# Interface mutations in an antibody Fv modelled against a Streptomycetaceae transposase

The binder covered two adjoining surfaces of a transposase from Streptomycetaceae. One was a strand and loop segment near the N terminus of the sequence shown, presenting an arginine, a proline and phenylalanine rings. The other was a polar stretch of helix and loop in which arginines lay close to aspartates.

Target, possibly a single domain of the protein: MRCVIARFPFDLTKSGVLESMKGVKPEPVTGEFVIIGRRHYPVKQVGQVITRQDRRDFSAGEVLRAMSRLGFTCRALPEVAPARVESPLQRASAMLGTPLSV

Starting Fv: VH: QVQLQQSGPRLVRPSQTLSLTCAISGDSITSMFVAWSWIRQSPSRGLEWLGRTYAFGEGLNDYAVSVKSRITVNPDTSRNQFTLQLNSVTPEDTALYYCARFIRPFRSRYFDYWGQGTLVTVSS VL: QSALTQPASVSGSPGQSITISCTGTSSEVEDLDYVSWYQQHPDKAPKVLLYDVSKRASGVSSRFSGSKSGNTASLTISGLQAEDQADYHCSSRGSNYTTVFGGGTKLTVL

Backbone model:
């Protein structure tokens, strides 16, 4: 699939993205993410890895459109109300892919 | 090795268009992960980045806000060169003009090859 | 009025170390994460010294080093030599895919 990200043309494939993301540790998710190999990667991280361009040189939308057209699942964390009385371990979070502990 | 050779007139009258050309040897204007830029220098403003073109970007260019309404940078892939056009010039556009190659891969954001410079005077 | 603020001039004696600052004080500056530094001798085009804050360009002496703290990047020249007398410019990322430069610093070696 041909697309333009960060002002440059790319020929992306689903298998090429999977190969590029091998061994890449997910950064903390704070918004939009792509599901790759059961892991949740921030969209901007995926874009930087697959294009080798700085994440500030492209938009999340450029990457989201490309990943969706290749058949990857793209989601966003739900908006979270102000943290409840923390305590214990932020239970919470654990809800959608923020682990409480390894 | 990459060389950038500038050409163009050195005197331009106010309200006219300043036009400069930068010819590239030792590299292709269509090289991935680089952009082709114009920068000017004056005693009062120092170095001032004006804009850049991405030959594959299909006319997608980046321009400095201060000149955005008056500037065009055009690639010419058949001649392996790029041009600056700056419309409606005033004496404040008097400067030494450089073309330069901009390196773009992540964490590499710098100008590695520069042209020789062209002093352009805008006066009546 | 440059988007990045540099001292207009600095001076030092041969063998000393000097530091040139580059501060992002304008809203036109996106960040200093990829600051680059250029040396310019009279009547010559600028030449890149450092990029990515602290990485030396090919052939650049280890006497040139770079760092960043907060909103200020620094170029340090150790063991000053007469040929270091030149203008020094910083450059950084600007907003909306732009590039910005500092006002330049004239280094005099006394």
């Amino acid at each position: 699939m041909r697309c333009v990200i960060a002002r440059f043309p790319f020929d992306l494939t689903k298998s090429g993205v999977l190969e590029s993301m091998k061994g890449v540790k997910p950064e903390p998710v704070t918004g939009e993410f792509v599901i790759i190999g059961r892991r949740h990667y921030p969209v901007k991280q995926v874009g930087q890895v697959i294009t080798r361009q700085d994440r500030r040189d492209f938009s999340a939308g450029e990457v989201l459109r490309a990943m969706s057209r290749l058949g990857f699942t793209c989601r966003a964390l739900p908006e979270v109300a102000p943290a409840r009385v923390e305590s214990p371990l932020q239970r919470a979070s654990a809800m959608l892919g923020t682990p409480l502990s390894v | 090795q990459v060389q950038l050779q500038q050409s163009g007139p050195r005197l331009v009258r106010p309200s006219q268009t300043l036009s400069l050309t930068c010819a590239i040897s030792g590299d292709s204007i269509t090289s991935m992960f680089v952009a082709w830029s114009w920068i000017r220098q004056s005693p009062s403003r120092g170095l001032e980045w004006l804009g850049r073109t991405y030959a594959f970007g299909e006319g997608l260019n980046d321009y400095a806000v201060s000149v955005k309404s008056r500037i065009t940078v055009n690639p010419d892939t058949s001649r392996n060169q790029f041009t600056l056009q700056l419309n409606s010039v005033t004496p404040e556009d008097t400067a030494l003009y450089y073309c330069a190659r901009f390196i773009r891969p992540f964490r590499s954001r710098y100008f590695d090859y520069w042209g020789q410079g062209t002093l352009v005077t805008v006066s009546s | 009025q440059s988007a990045l603020t540099q001292p207009a001039s600095v001076s030092g004696s041969p063998g000393q170390s000097i530091t040139i600052s580059c501060t992002g004080t304008s809203s036109e500056v996106e960040d200093l994460d990829y600051v680059s530094w250029y040396q310019q001798h009279p009547d010559k085009a600028p030449k890149v010294l450092l990029y990515d804050v602290s990485k030396r360009a090919s052939g650049v002496s280890s006497r040139f080093s770079g760092s960043k703290s907060g909103n200020t990047a620094s170029l340090t020249i150790s063991g000053l030599q007469a040929e270091d007398q030149a203008d020094y410019h910083c450059s950084s990322r600007g907003s909306n895919y732009t590039t910005v430069f500092g006002g330049g610093t004239k280094l005099t070696v006394l």

All structures and binding outcomes described here were computed, not measured. Binder residues carry the prefix HC (heavy chain) or LC (light chain), and residues without a prefix belong to the target. Numbering runs sequentially along each chain and follows no antibody scheme. A script chose the mutations, and each variant was built on and compared with the best design so far, called the incumbent.

## The light-chain edge at Arg56

LC Asp31Tyr replaced a CDR-L1 carboxylate that formed a salt bridge with Arg56. The variant showed essentially unchanged predicted binding and was not retained. The tyrosine made no persistent contact with the target. The lost bridge was probably dispensable because LC Asp33 also paired with Arg56.

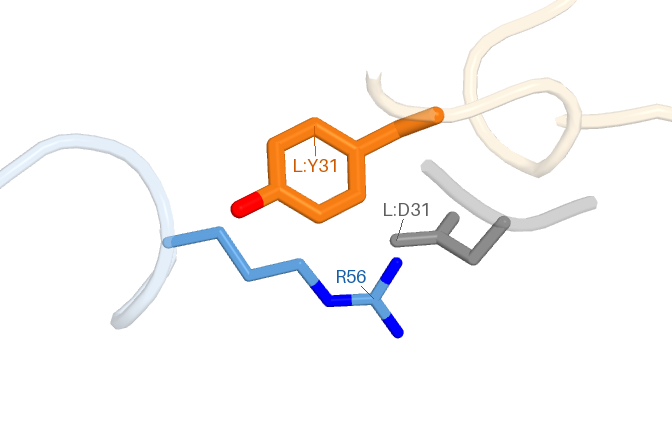
LC Asp31Tyr beside Arg56, with the old side chain in gray, the new one in orange and the target in blue. Dashes in these pictures mark polar contacts in a single prediction; the discussion ignores those that don't recur across predictions.

## Heavy-chain aromatics and the residues around Asp57

HC Phe33Val/Tyr54Gln/Phe56Val/Leu60Glu altered CDR-H1 and CDR-H2. HC Phe33 had rested against Phe10 and Gln53, HC Tyr54 against Arg7 and Phe8, HC Phe56 against Pro9, and HC Leu60 against Arg7. The target was predicted to find this variant a far looser partner. No reliable pose emerged. Smaller or more polar side chains presumably covered the strand poorly, although the loss could not be assigned to any one mutation.

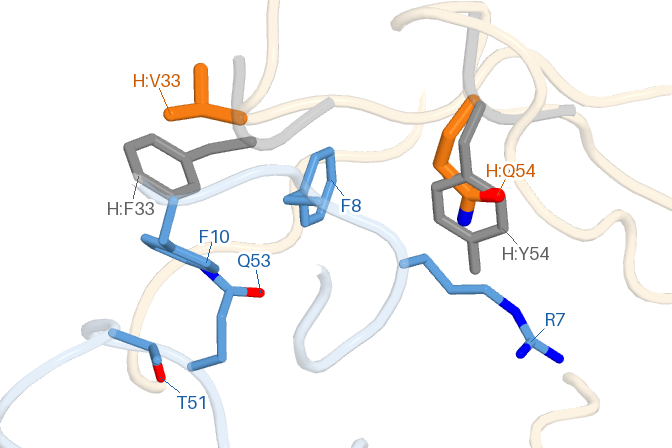
HC Phe33Val/Tyr54Gln laid onto the incumbent's pose, with Arg7, Phe8, Phe10 and Gln53.

HC Tyr54Trp/Arg104Gln/Arg109Ala with LC Arg93Asn enlarged the ring beside Arg7 and Phe8 and replaced the CDR-H3 and CDR-L3 arginines that paired with Asp57. HC Arg104 had also touched Phe8 and hydrogen-bonded to Gln53 and the Ala6 backbone, while LC Arg93 had lain against Arg56. If tested, the variant was expected to come out behind the incumbent. Its placement on the target was uncertain. Removal of the positive charge around Asp57 was a plausible cause, though the tryptophan may have contributed.

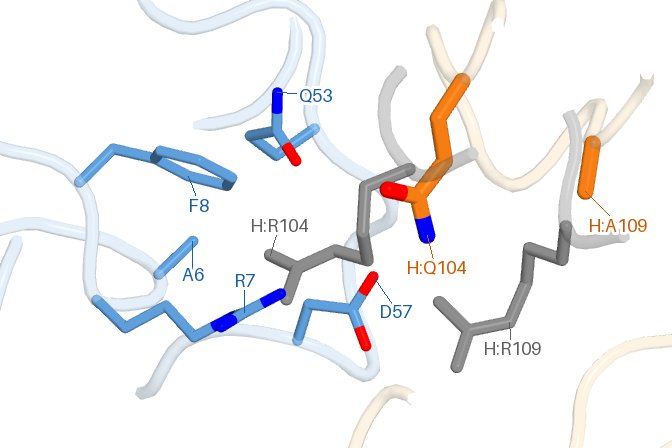
HC Arg104Gln/Arg109Ala with Ala6, Phe8, Gln53 and Asp57.

HC Phe33Tyr added a hydroxyl to the CDR-H1 ring that contacted Phe10 and Gln53. With this mutation, the binder was predicted to rank alongside the incumbent, which stayed in place. The tyrosine preserved those contacts and also reached Arg52, suggesting that the ring did the useful work and the hydroxyl was simply accommodated.

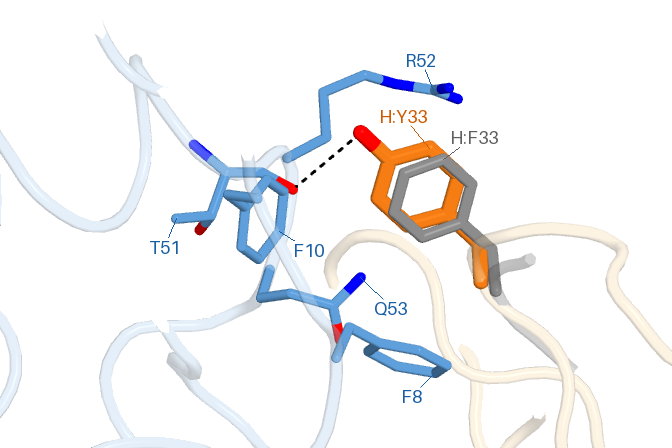
HC Phe33Tyr among Phe10, Arg52 and Gln53.

HC Arg104Asn shortened and neutralized the CDR-H3 residue that linked Ala6 and Phe8 on one surface to Gln53 and Asp57 on the other. The computed verdict was strongly detrimental. The complex could not be modelled with confidence. Asparagine can form hydrogen bonds, but it probably lacked both the reach to span the two surfaces and the charge to complement Asp57.

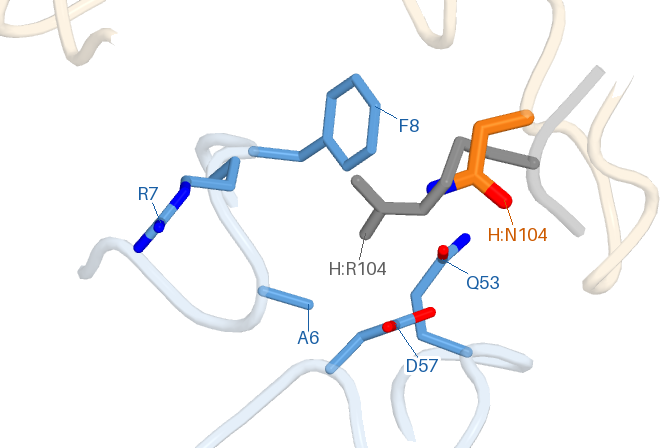
HC Arg104Asn with Ala6, Phe8, Gln53 and Asp57.

HC Phe33Thr put a small, branched, polar residue in place of the ring lying on Phe10 and Gln53. The variant showed reduced predicted binding, and the starting design remained the incumbent. No dependable pose was obtained. Since tyrosine had been tolerated here, the position appeared to need a broad aromatic face.

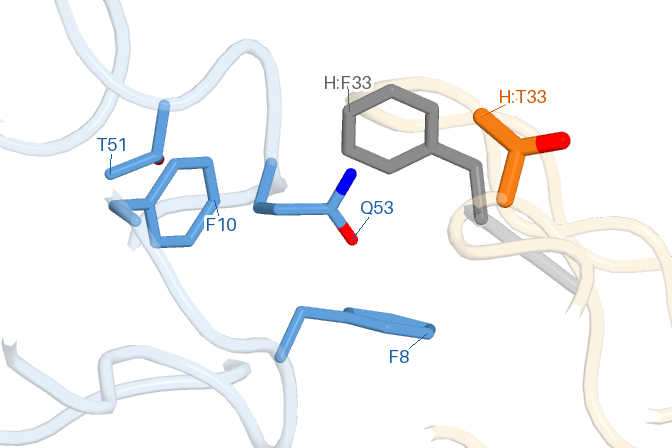
HC Phe33Thr laid onto the incumbent's pose, with Phe8, Phe10, Thr51 and Gln53.

LC Tyr97Gly removed the CDR-L3 side chain that leaned on Asp57. The target was predicted to find this variant a far tighter partner, and it became the incumbent. The glycine only grazed Asp57, LC Asp33 lost its bridge to Arg56, and HC Arg104 came near the similarly charged Arg7. These contacts did not explain the gain. Possibly the bulky ring had crowded the charged groups around Asp57, or glycine allowed the loop to settle differently.

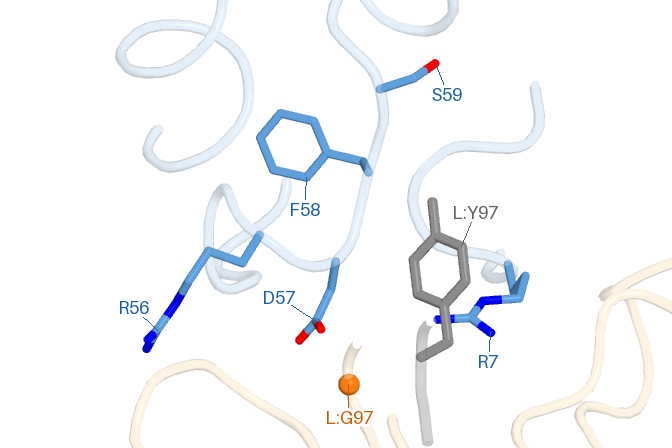
LC Tyr97Gly near Arg7, Arg56 and Asp57.

HC Tyr54Phe/Gly57Leu/Arg104Met/Arg109His was built on the LC Gly97 background. In CDR-H2, HC Tyr54 had contacted Arg7 and Phe8, and HC Gly57 had skimmed Arg7. Both CDR-H3 arginines had paired with Asp57. The variant was expected to finish far behind the incumbent in a test. It gave no trustworthy pose. Methionine kept much of arginine's length without its charge or hydrogen-bond donors, which suggested that length alone was insufficient at HC 104, although the other mutations confounded this reading.

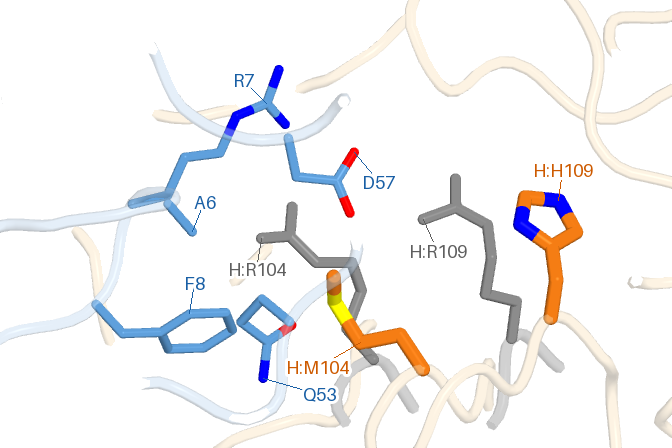
HC Arg104Met/Arg109His with Ala6, Phe8, Gln53 and Asp57.

## The strand at Pro9 and the loop at Arg52

HC Phe56Tyr/Leu60Tyr/Phe106Glu with LC Gly97Thr involved both surfaces. HC Phe56 had touched Pro9, HC Leu60 had made a backbone hydrogen bond to Arg7, and LC Gly97 had grazed Asp57. HC Phe106 in CDR-H3 had lain across Gln48, Arg52, Gln53 and Asp54, its main chain hydrogen-bonded to that of Arg52. With these mutations, the binder was predicted to rank far below the incumbent.

HC Tyr56 still met Pro9, HC Tyr60 contacted Val4 and Arg7, and LC Thr97 made only glancing contacts. HC Glu106 formed a salt bridge with Arg52 but gave up the backbone bond and the wider packing. That exchange may have been costly, though it was not examined separately.

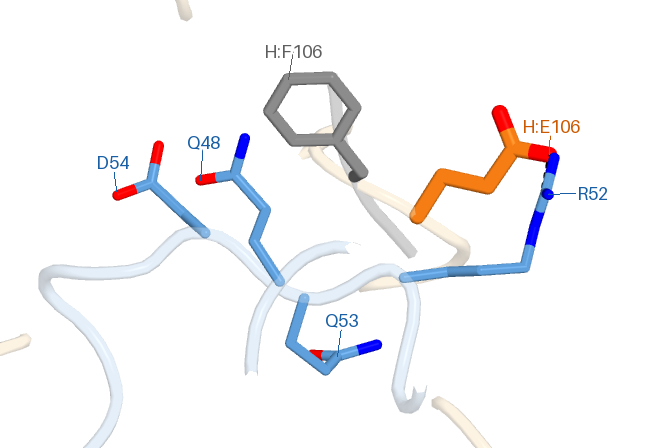
HC Phe106Glu with Gln48, Arg52, Gln53 and Asp54.

HC Phe56Tyr alone added a hydroxyl to the CDR-H2 ring on Pro9. The computed verdict was detrimental. The tyrosine kept Pro9 and added Val4, and LC Arg93 gained a hydrogen bond to the Arg56 backbone, so the contacts offered no clear explanation. One possibility was that the hydroxyl lost solvent against these nonpolar residues without finding a partner.

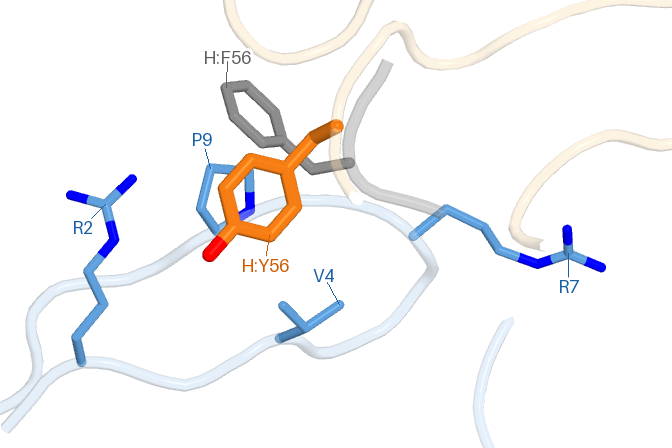
HC Phe56Tyr beside Val4, Arg7 and Pro9.

HC Met32Ile introduced a branched side chain where a CDR-H1 methionine lay along Phe8, Pro9 and Phe10. Modelled binding was about unchanged in this variant, and methionine was kept. Isoleucine contacted Phe8 and Pro9 but fell short of Phe10. An aliphatic residue of similar size was apparently adequate for this hydrophobic patch.

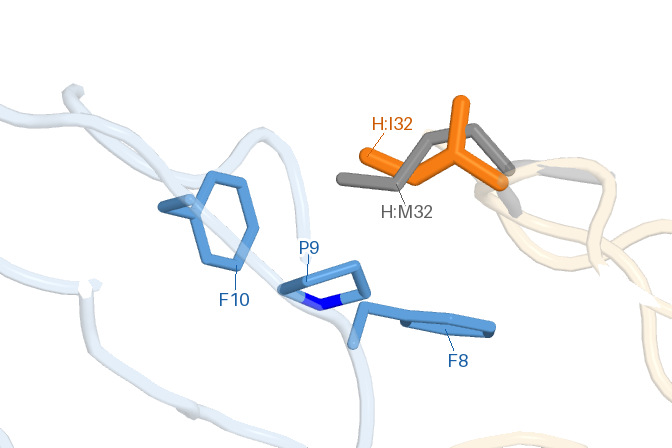
HC Met32Ile against Phe8, Pro9 and Phe10.

## CDR-H3 and the charged rim

HC Glu58Asp/Arg104Lys/Pro105Glu with LC Gly97Lys made two charge-conserving exchanges and introduced two new charges. HC Glu58 in CDR-H2 had lacked a stable contact, whereas HC Arg104 had engaged Ala6, Phe8, Gln53 and Asp57 while lying near Arg7. HC Pro105 had only brushed Arg52 and Gln53, as LC Gly97 had Asp57. The target was predicted to find this variant a tighter partner, and all four mutations were carried forward.

HC Asp58 now touched Val4, and HC Glu105 lay against Arg52 in a salt bridge. HC Lys104 lost the bond to Ala6 but retained Phe8, Gln53 and the Asp57 bridge. It no longer sat near Arg7, although LC Lys97 now did. HC Phe33 shifted from Gln53 to Arg52, and LC Asp33 regained Arg56. The new pairing with Arg52 was a plausible source of the gain, but this variant could not separate the contributions.

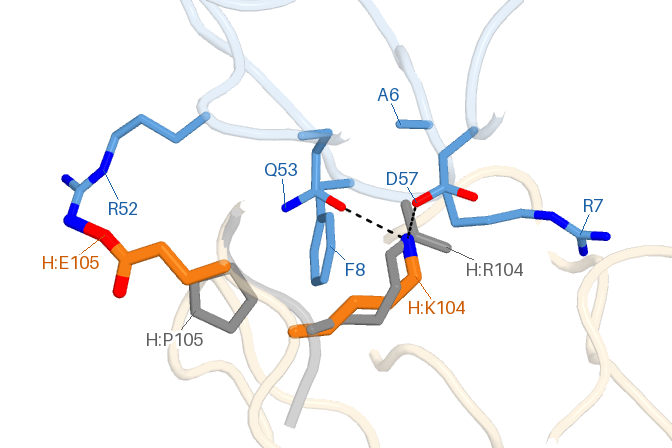
HC Arg104Lys/Pro105Glu with Phe8, Arg52, Gln53 and Asp57.

HC Arg109His replaced a CDR-H3 salt-bridge partner of Asp57 with a shorter, largely neutral residue. If tested, the variant was expected to come out level with the new incumbent, and it was not adopted. Histidine scarcely reached Asp57, while HC Phe106 gained packing against Arg52. HC Lys104 and LC Arg93 probably supplied enough positive charge around the aspartate.

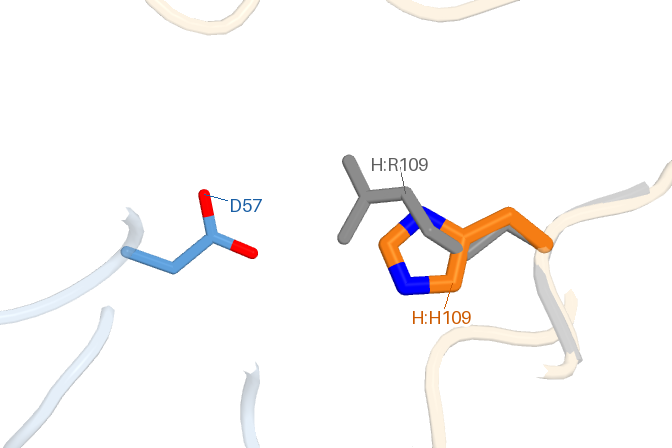
HC Arg109His beside Asp57.

HC Asp58Phe exchanged the CDR-H2 carboxylate touching Val4 for an aromatic ring. With this mutation, the predicted standing of the binder was about that of the incumbent, which was retained. The phenylalanine found no lasting contact. Elsewhere, LC Glu30 paired with Arg56, HC Phe106 traded packing on Gln48 for Arg52, and HC Lys104 left Phe8. HC 58 therefore seemed peripheral, with little depending on its contact with Val4.

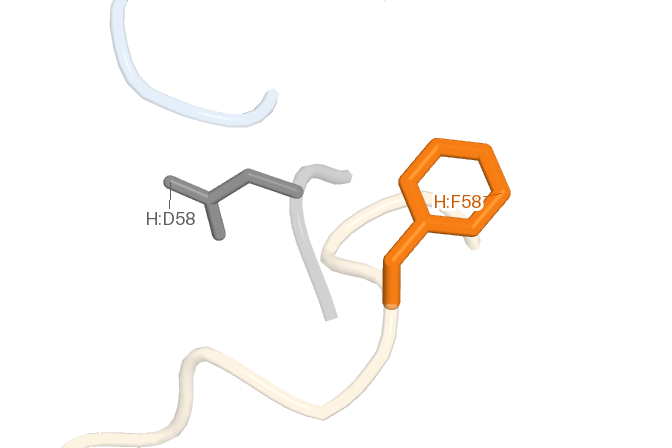
HC Asp58Phe with the earlier binder laid onto the new pose and no target residue close enough to draw.

HC Glu105Ala removed the CDR-H3 carboxylate that lay against Arg52 and paired with it. The calculation judged the variant detrimental. Alanine made only marginal contact with Arg52 and Gln53, and HC Phe106 lost Gln48. This single mutation supported the inference that the glutamate contributed to predicted binding, most likely through its salt bridge.

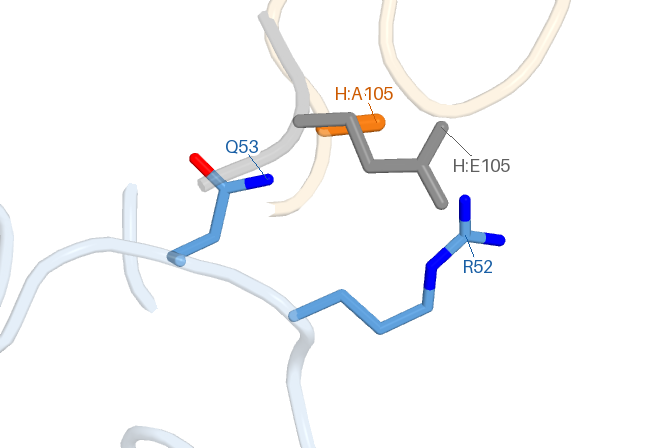
HC Glu105Ala beside Arg52 and Gln53.

LC Asp31Trp placed a large indole at the CDR-L1 position that bridged to Arg56. The variant showed no appreciable change in computed binding and was set aside. Tryptophan hardly met Arg56, while HC Lys104 gained a hydrogen bond to the Ala6 backbone and HC Arg107 a salt bridge with Asp54. As with tyrosine earlier, the site appeared open enough to accept a neutral ring, and adjustments elsewhere may have offset the lost bridge.

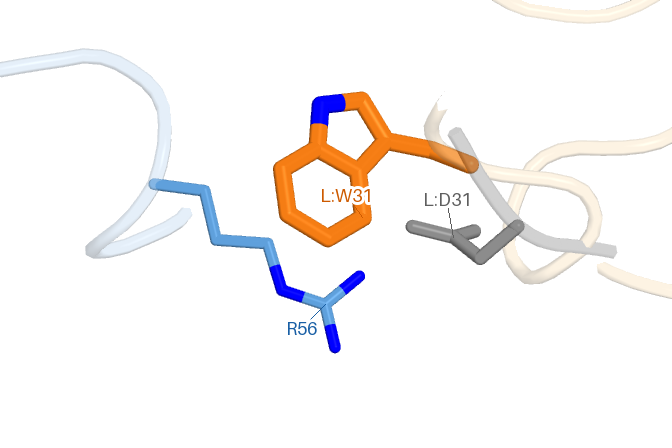
LC Asp31Trp beside Arg56.

HC Glu105Arg/Phe106Ser with LC Asp31Arg/Arg93Asn altered residues facing the polar stretch. HC Glu105 had paired with Arg52, and HC Phe106 had touched Gln48 and bonded to the Arg52 backbone. LC Asp31 had paired with Arg56, and LC Arg93 with Asp57. With these mutations, the binder was predicted to fall far below the incumbent.

HC Arg105 now faced Arg52 and LC Arg31 faced Arg56, placing like charges where salt bridges had been. HC Ser106 lost the backbone bond and only skimmed the loop, and LC Asn93 held no stable contact. Repulsion and lost packing probably acted together, in unknown proportions.

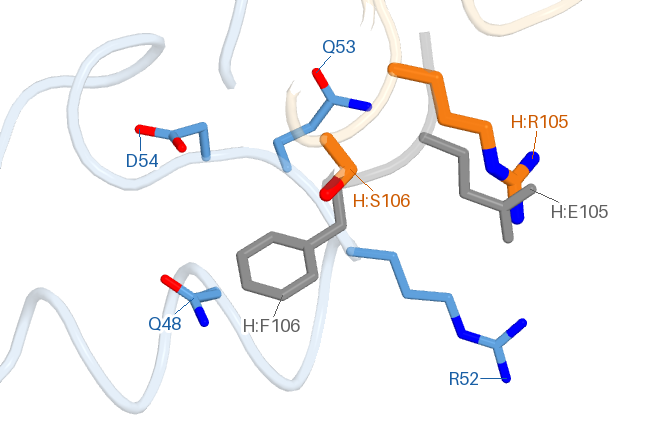
HC Glu105Arg/Phe106Ser with Gln48, Arg52, Gln53 and Asp54.

## CDR-H1 against Phe8, Pro9 and Phe10

HC Met32Tyr substituted an aromatic ring for the flexible side chain lying along Phe8, Pro9 and Phe10. The computed verdict was strongly detrimental. The tyrosine touched Pro9 and hydrogen-bonded to its backbone but lost both phenylalanines, and neighboring HC Phe33 also lost Phe10. Given that isoleucine had been tolerated, the ring was probably too large or rigid for the site and disturbed the adjacent packing.

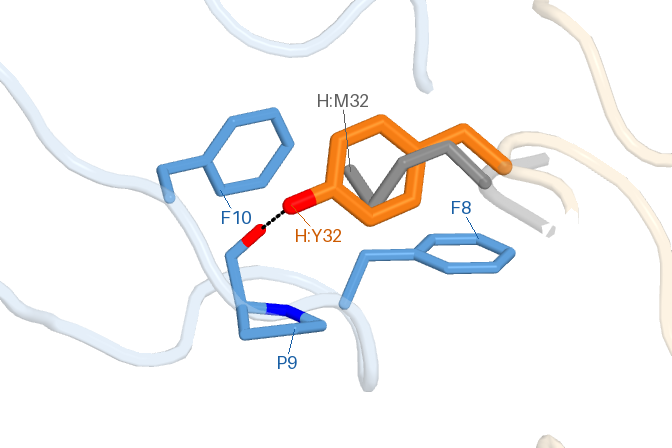
HC Met32Tyr against Phe8, Pro9 and Phe10.

## The interface as a whole

The best design overall carried HC Glu58Asp/Arg104Lys/Pro105Glu and LC Tyr97Lys, the latter reached by way of glycine. It was predicted to bind far better than the starting Fv, and its interface was modelled with moderate confidence.

Final Fv: VH: QVQLQQSGPRLVRPSQTLSLTCAISGDSITSMFVAWSWIRQSPSRGLEWLGRTYAFGDGLNDYAVSVKSRITVNPDTSRNQFTLQLNSVTPEDTALYYCARFIKEFRSRYFDYWGQGTLVTVSS VL: QSALTQPASVSGSPGQSITISCTGTSSEVEDLDYVSWYQQHPDKAPKVLLYDVSKRASGVSSRFSGSKSGNTASLTISGLQAEDQADYHCSSRGSNKTTVFGGGTKLTVL

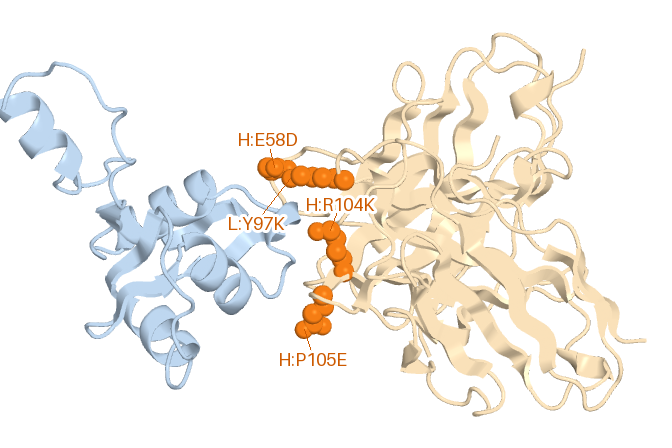
The whole final complex, with the target in pale blue, the binder in pale orange and side chains that differ from the start as orange spheres.

Along the target's strand, the predictions favored closely fitted nonpolar side chains: methionine or isoleucine at HC 32, phenylalanine or tyrosine at HC 33, and phenylalanine over tyrosine at HC 56. On the polar stretch, they favored a long cation at HC 104 to reach Gln53 and Asp57, and glutamate at HC 105 to pair with Arg52. HC Tyr54, HC Leu60, HC Phe106 and LC Arg93 appeared worth keeping, although they were only ever mutated in combinations. At LC 97, glycine was strongly preferred to tyrosine, and lysine was compatible with the best design. HC 58, HC 109 and LC 31 tolerated the single substitutions tried.

The predictions disfavored tyrosine at HC 32, a small residue at HC 33, a neutral one at HC 104 and, on the evidence of a combined variant, added positive charge directly opposite Arg52 and Arg56. Additional contacts did not reliably improve predicted binding. The favored designs preserved the hydrophobic fit on the strand while matching CDR-H3 charges to the target's polar stretch.